Side-chain replacements in a minibinder for the copper chaperone PCu(A)C

The target is the copper chaperone PCu(A)C from Erythrobacteraceae.

Target sequence: MKFTRFAPLALAFTTVALAGCSGEAEEAAAPAAEDVTLEVSNARLMLPAVSGRPGAIYFDVENTGEKNYAIRRADVEGASNAELHGSMEMDGQMMMDSVGQILVNAGESESLEPGGFHVMVFDLDPALEAGGSTEMTLTVVGGKTKTFPVEIRAAGDER

Starting binder sequence: RRISDEAWDLAFEILEEEAERLGGKLEEFYGYYEDSEDPDEKVLVLYFKINGRTERIELEVPA

In silico complex, binder last:
Amino acid sequence: MKFTRFAPLALAFTTVALAGCSGEAEEAAAPAAEDVTLEVSNARLMLPAVSGRPGAIYFDVENTGEKNYAIRRADVEGASNAELHGSMEMDGQMMMDSVGQILVNAGESESLEPGGFHVMVFDLDPALEAGGSTEMTLTVVGGKTKTFPVEIRAAGDER
Amino acid sequence: RRISDEAWDLAFEILEEEAERLGGKLEEFYGYYEDSEDPDEKVLVLYFKINGRTERIELEVPA
């Protein structure tokens, strides 16, 4: 009997339709997991030569996804504050000091290197020692994050 | 001094939309605050590059 559901189940069908629509939409249009597609490599923290001075973090980053990201914040385990630093040339002029953000477009890469962009880290925990590791979390515009390990190196260790 | 997270989110969205409109991509952008004549506001100055051209805009935002 096919039509038992017509007369008495109109309200139940409304409820089922809402649940069914939600389930069906989730399955048919299942979006990929929303991970930040920044792949970080060669991440290292250079300890300061003078205790109490800031350290510097360098890394390479590749955007393997289809969204553009602007890195606007960094947090480092064992540091009280971290700042994005470097120089940027805009309209033939150098924009010095803090850069505020680092853009990594889809399919492109950035390298944070001595003399270029870097992350300054402040008030380093004395427990951070060369040969150890810590963690860094980057926040991109939109609030999503990416966390990765950072190798700790002594000042002037350029191997 | 430091641009707020909300201002960066707004700036990036605006500049991404402009890049899409121009059929290009946002290559670089940088911003800083300047004082506004309205004490309840400040001016976010943005430099940006789309299709190899550097442009500058100003946005009034809450102080």

All structures and binding changes described here are computed predictions, not measurements.

The first trial makes the replacement Y30I in the binder's first strand. Tyr30 has no assignable contacts, because the starting binder cannot be placed reliably on the target. Predicted affinity decreases. The variant's placement is also uncertain, so no contact explains the loss, and the starting design remains the parent sequence.

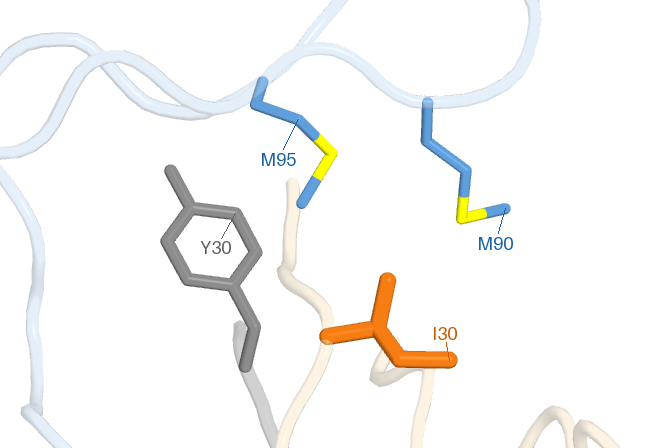
Y30I near target Met90 and Met95, with the old binder laid onto the new pose, the old side chain gray, the new one orange and target residues blue. The close-ups each come from a single predicted structure, whose polar contacts are dashed; the discussion ignores those that don't recur across predictions.

Trial 2, T54D, puts a negative charge in the third strand, where Thr54 likewise has no defined partner. The replacement is disfavored by the calculation. No dependable binding geometry emerges to suggest why, and threonine stays.

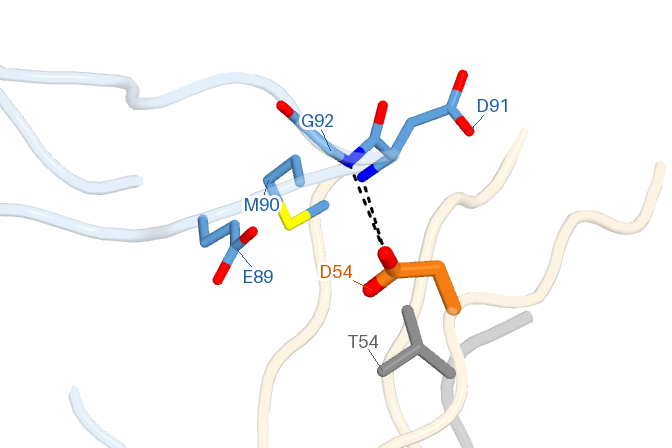
T54D with target Glu89, Met90, Asp91 and Gly92.

In trial 3, E28Q turns a first-strand carboxylate, also without defined contacts, into a neutral amide. Predicted affinity is essentially unchanged. The binder still lacks a settled position, and the replacement is not kept.

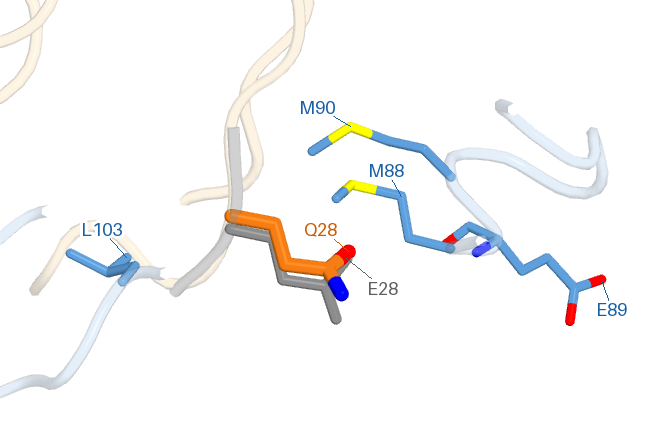
E28Q with target Met88, Glu89, Met90 and Leu103.

Trial 4 combines E28Q+K49R+T54D, one replacement in each strand, at positions with no established partners. The combination is predicted to strengthen binding and becomes the parent sequence. The binder now has a defined placement. Its Gln28 lies against target Met88 and Met90, while Arg49 touches Met90 and hydrogen-bonds to the backbone of target Glu89. Binder Asp54 meets target Met90 and Asp91 and hydrogen-bonds to the Asp91 backbone, despite their like charges. Neither E28Q nor T54D helps alone, but K49R is not tested alone, so the gain could come from arginine or from cooperation among the replacements.

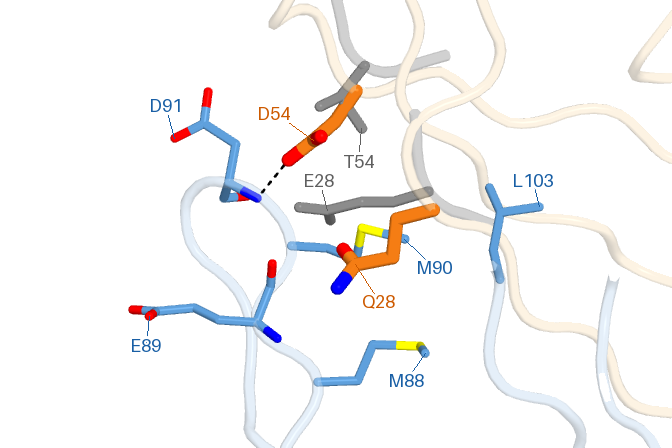
E28Q and T54D with target Met88, Glu89, Met90, Asp91 and Leu103.

Trial 5, R49V, removes the arginine that reaches target Met90 and the Glu89 backbone. This is expected to reduce affinity, and Arg49 is retained. With valine, the placement becomes uncertain again. A short hydrocarbon side chain can neither reach as far nor donate a hydrogen bond, which suggests that arginine helps to locate the binder.

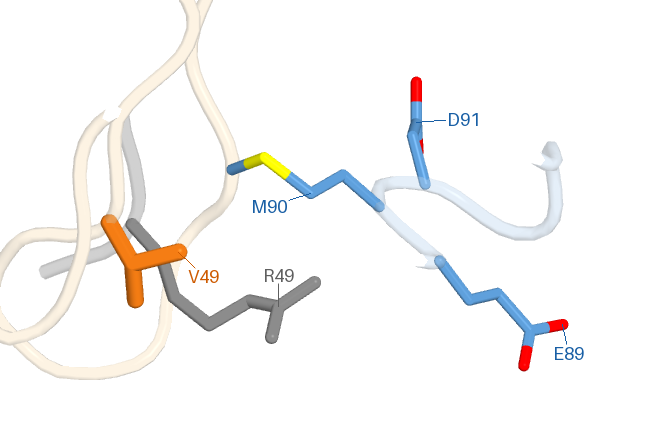
R49V with target Glu89, Met90 and Asp91.

Trial 6 tests E27Q in the first strand, where Glu27 only grazes target Leu103 and Asn105. The calculation shows no clear preference, so glutamate stays. Gln27 makes the same marginal contacts, and binder Tyr30 gains contact with target Met90. The charge at position 27 appears to matter little in this parent sequence.

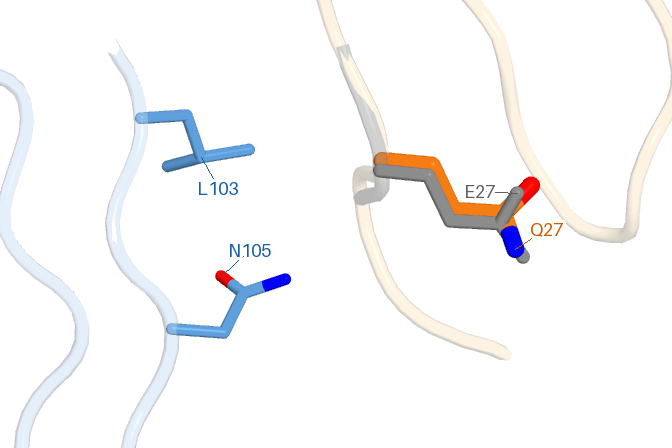
E27Q with target Leu103 and Asn105.

Trial 7 introduces R2P+D5P+R49M. Binder Arg2 sits in a loop near the similarly charged target Arg73, helical Asp5 forms a salt bridge with target Arg72, and Arg49 engages target Glu89 and Met90. Predicted affinity decreases sharply, and the set is discarded. The variant has no reliable placement. Proline removes the salt-bridging group and may disturb the helix, while methionine cannot reproduce arginine's hydrogen bond, but these possible costs cannot be separated.

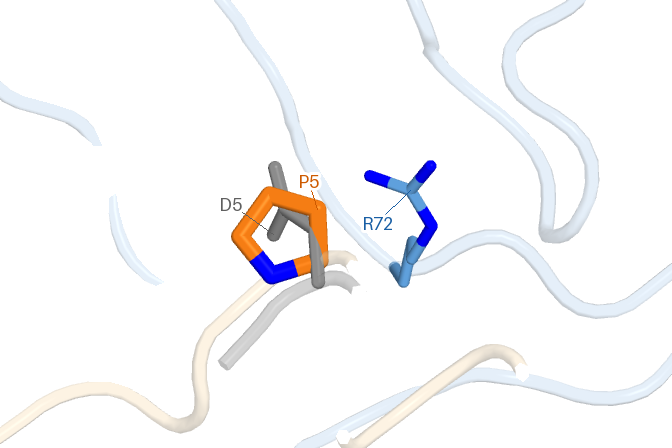
D5P with target Arg72.

In trial 8, E18F+Q28V+D54R alters helical Glu18, which has no persistent target contact, along with Gln28 and Asp54, which between them cover target Met88, Met90 and Asp91. The combination is predicted to weaken binding and is not adopted. A defined binding geometry is again lost. Disruption around target Met90 is a plausible cause, although no single replacement can be blamed.

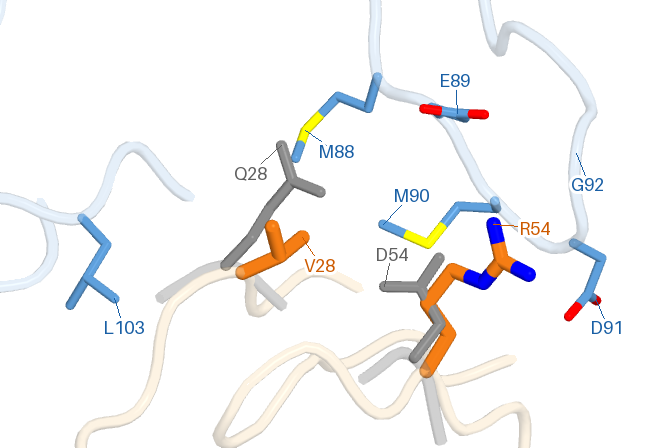
D54R and Q28V with target residues including Met88, Met90 and Asp91.

Trial 9 makes G31V in the first strand, where Gly31 has no lasting contact with the target. Predicted affinity increases greatly, and the variant becomes the parent sequence. Val31 has no lasting contact either. Instead, binder Trp8 gains contact with target Val141, Asp5 no longer rests against target Arg72, and binder Asp9 loses its Arg72 salt bridge and its Val141 contact. Glycine is flexible, whereas β-branched valine suits a strand, so the benefit may come indirectly from a better-organized sheet.

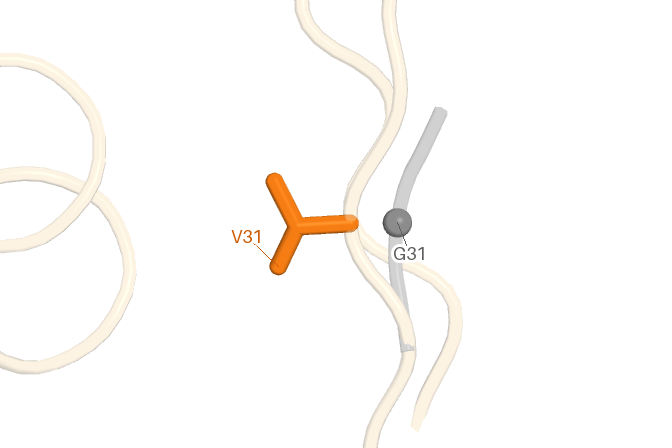
G31V, with no target residue close enough to be drawn.

Trial 10 applies Q28M+F29L+Y47E. Gln28 contacts target Met88 and Met90. Phe29 covers target Ala70, Gln101 and Leu103, and its backbone hydrogen-bonds to Gln101. Second-strand Tyr47 lies against target Met90 and Asp91 and hydrogen-bonds to the latter. The set is strongly disfavored by the calculation and is dropped. Binder Met28 keeps its methionine partners and Tyr30 gains target Met88, but Leu29 retains only the Gln101 interactions and Glu47 scarcely reaches Met90. Lost aromatic coverage and an extra carboxylate near an acidic stretch of the target may both contribute.

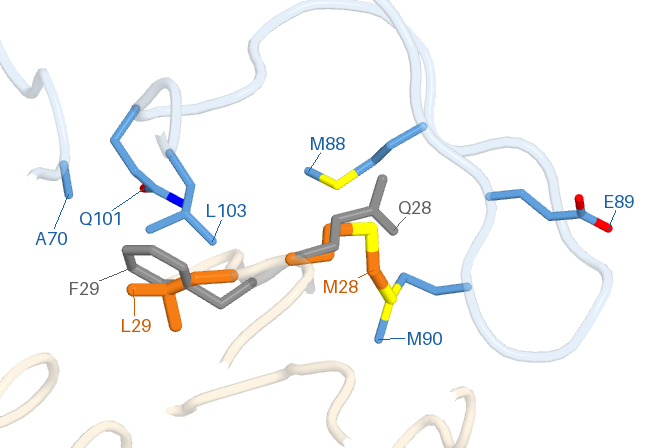
F29L and Q28M with target residues including Ala70, Met88, Met90, Gln101 and Leu103.

Trial 11, W8Y, changes a helix residue whose indole spans target Arg72, Gly100, Gln101 and Val141. The replacement is expected to reduce affinity substantially, so Trp8 stays. Tyr8 still lies against Arg72 and hydrogen-bonds to the Gly100 backbone, but it loses Gln101 and Val141. Binder Asp5 and Asp9 gain salt bridges to target Arg73 and Arg72, respectively. These polar interactions, which compete with water, apparently cannot make up for the broad surface of tryptophan.

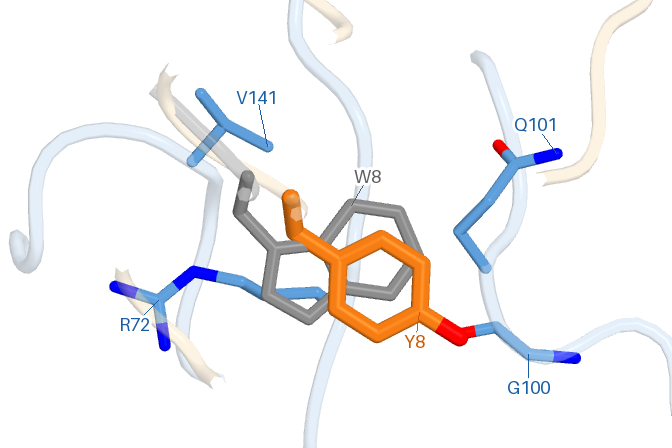
W8Y with target Arg72, Gly100, Gln101 and Val141.

In trial 12, Y47L removes the ring that contacts target Met90 and Asp91, together with the hydrogen bond to Asp91. The calculation favors the replacement, which joins the parent sequence. Leu47 settles against target Met95, and binder Tyr30 gains contact with target Met88. A compact nonpolar side chain probably fits this methionine-rich surface well enough to outweigh the lost hydrogen bond.

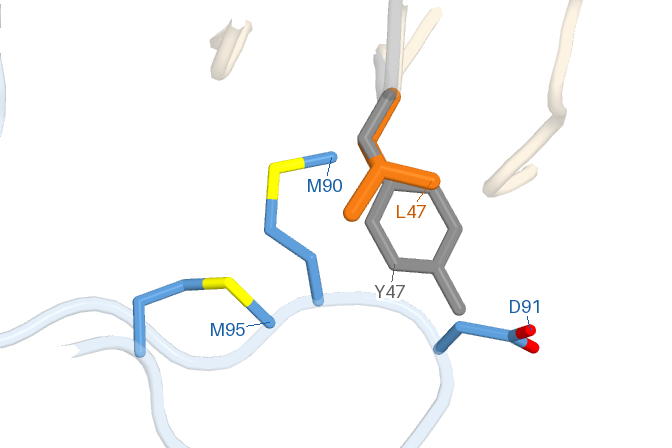
Y47L with target Met90, Asp91 and Met95.

Trial 13, E37D, shortens an acidic loop residue that has no consistent partner on the target. Predicted affinity stays about the same, and Glu37 is kept. Asp37 also makes no consistent contact, as might be expected for a conservative change outside the interface.

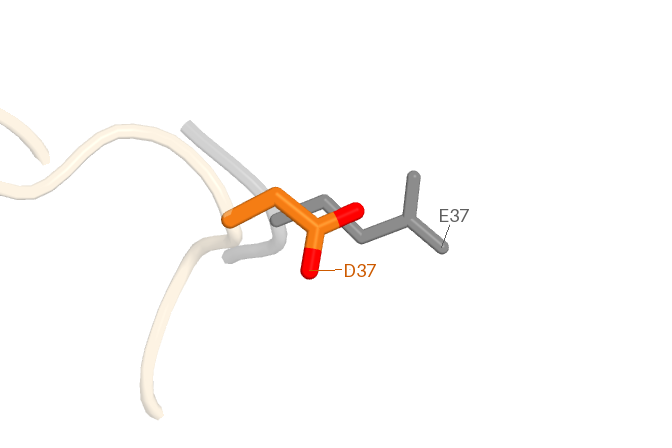
E37D, with no target residue near enough to show.

Trial 14 tests E27F, at a glutamate that now only brushes target Leu103. The replacement is predicted to weaken binding markedly and is rejected. Phe27 makes no closer contact with Leu103. Elsewhere, binder Tyr30 and Leu47 gain contact with target Met90 while binder Gln28 loses it. The ring may shift how the sheet meets the target, although its own contacts do not explain so large a loss.

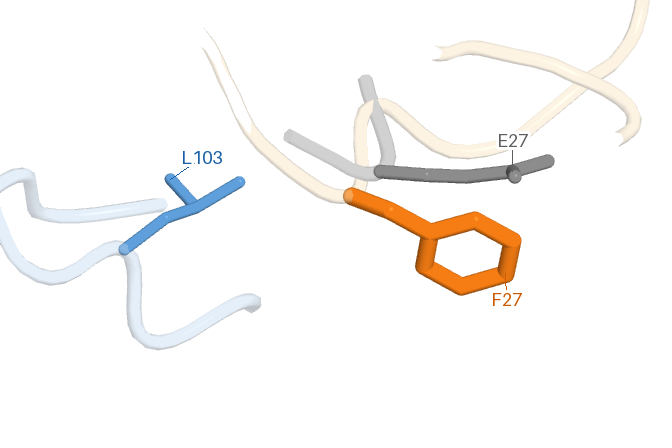
E27F with target Leu103.

Trial 15 combines R2A+D9A+D54P. Arg2 lies near target Arg72 and Arg73, Asp9 hydrogen-bonds to the backbone of target Gly142, and Asp54 contacts target Met90 and bonds to the Asp91 backbone. A large decrease in predicted affinity follows, leaving the parent sequence as it is. Ala2 has no persistent contact, and Ala9 and Pro54 merely skim target Val141 and Asp91, respectively. Target Met90 exchanges binder Gln28 for Leu47, and binder Arg49 loses its bond to target Glu89. The lost hydrogen bonds probably outweigh any relief of charge repulsion, and proline may also distort the strand.

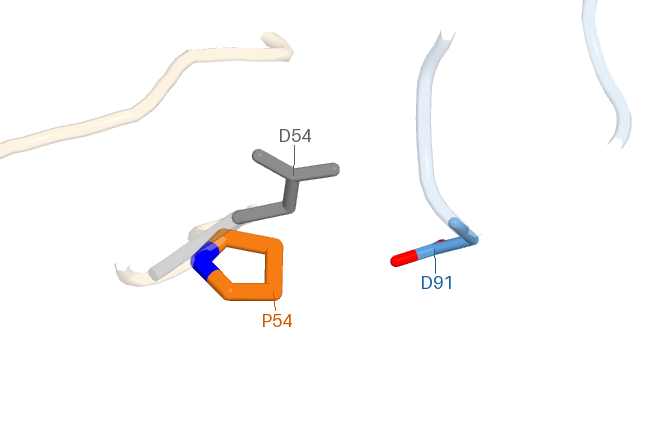
D54P with target Asp91, the old binder laid onto the new pose.

Trial 16 makes D54R alone, reversing the charge of the residue that touches target Met90 and hydrogen-bonds to the Asp91 backbone. This is expected to reduce affinity greatly, and Asp54 is retained. Arg54 still touches both residues and binder Leu47 gains Met90, but the bond to Asp91 disappears, as does that from binder Arg49 to target Glu89. Although a positive charge might seem a natural partner for Asp91, hydrogen bonding to the target backbone appears to matter more here.

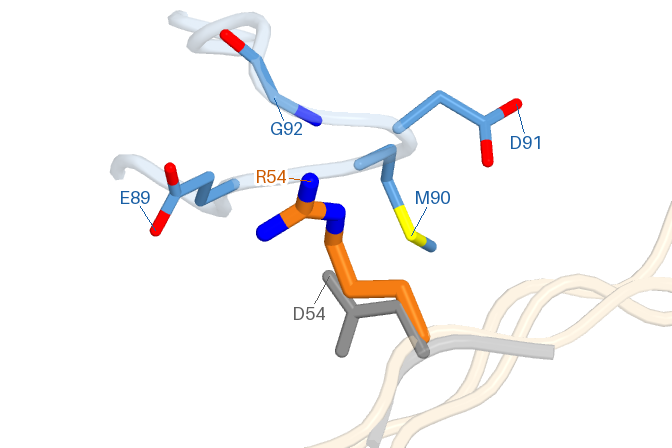
D54R with target Glu89, Met90, Asp91 and Gly92.

In trial 17, E27H places an imidazole where glutamate lightly touches target Leu103. The calculation strongly disfavors it, so Glu27 stays. His27 remains just as peripheral, and binder Leu47 again gains contact with target Met90. The contacts offer no clear explanation. Since glutamine is tolerated in an earlier parent sequence, the histidine and phenylalanine results suggest a difficulty with rings more than with loss of charge.

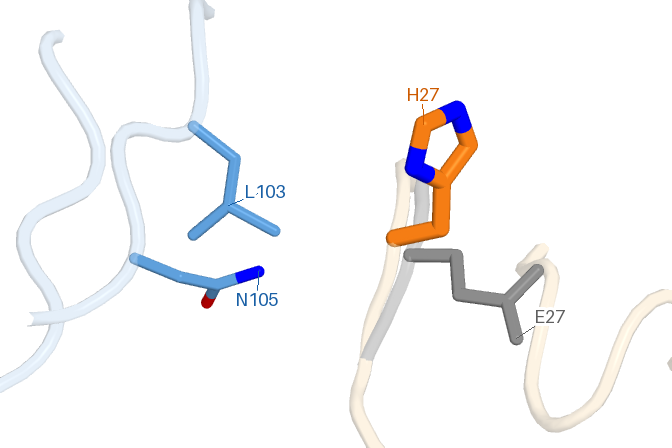
E27H with target Leu103 and Asn105.

Trial 18, I14V, trims one carbon from a helix residue with no sustained target contact. The replacement is expected to enhance affinity and is carried into the parent sequence. Val14 also stays off the interface, and no contacts change elsewhere. A subtle adjustment within the binder is possible, but the contacts do not reveal the cause.

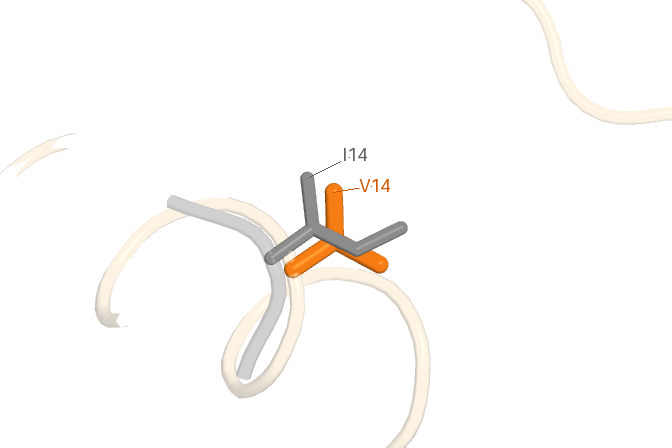
I14V, with no target residue close enough to be drawn.

Trial 19 makes D5T in the helix, where Asp5 forms a salt bridge with target Arg72. Predicted binding is little altered, and aspartate is kept. Thr5 has only glancing contact with Arg72, which suggests that this salt bridge contributes little overall.

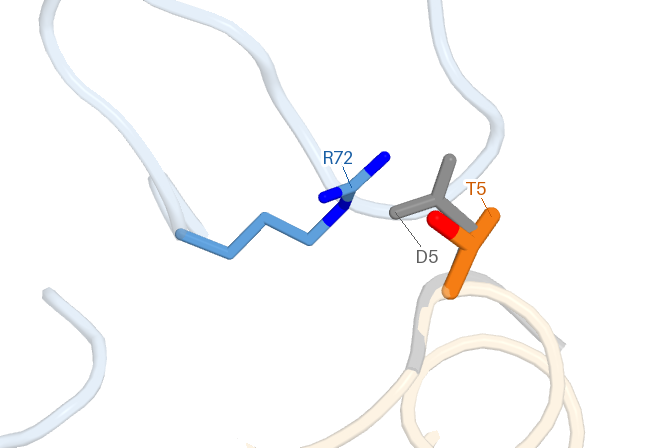
D5T with target Arg72.

The best design overall is that of trial 18, which carries I14V+E28Q+G31V+Y47L+K49R+T54D. Its predicted affinity is far higher than that of the starting binder, and its interface is modelled with confidence.

Final binder sequence: RRISDEAWDLAFEVLEEEAERLGGKLEQFYVYYEDSEDPDEKVLVLLFRINGRDERIELEVPA

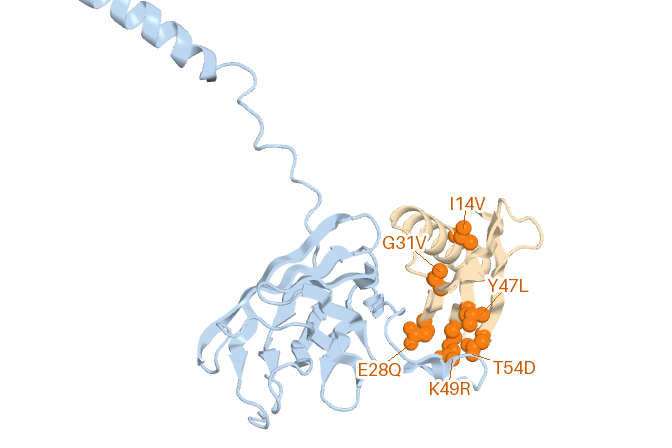
The whole final complex, with the target pale blue, the binder pale orange and side chains that differ from the start as orange spheres.

For this target, the predictions favor broad aromatic side chains over the surface around its Ala70, Gln101, Leu103 and Val141. Binder Trp8 has the most direct support, since even tyrosine is strongly disfavored. Binder Phe29 is replaced only in combination, and Phe12, which covers target Asn68, Ala70, Leu103 and Val141, is untested. Also untested are the modelled polar links from binder Glu16, Lys25 and the Leu26 backbone to target Asn68, Glu108 and Asn105, respectively.

At target Met88, Met90 and Met95, the favored design presents Gln28 and Tyr30, with leucine preferred to tyrosine at binder position 47. Alongside them, the predictions favor side chains that hydrogen-bond to the target backbone: the long donor Arg49 for Glu89 and, once Gln28 and Arg49 are present, the short acceptor Asp54 for Asp91. Away from the interface, they favor valine at binder positions 31 and 14.

The calculations are largely indifferent to the salt bridge from binder Asp5. They argue against rings at position 27, a smaller aromatic at position 8, valine at position 49, and an arginine at position 54 that offers complementary charge at the expense of hydrogen bonds to the target backbone.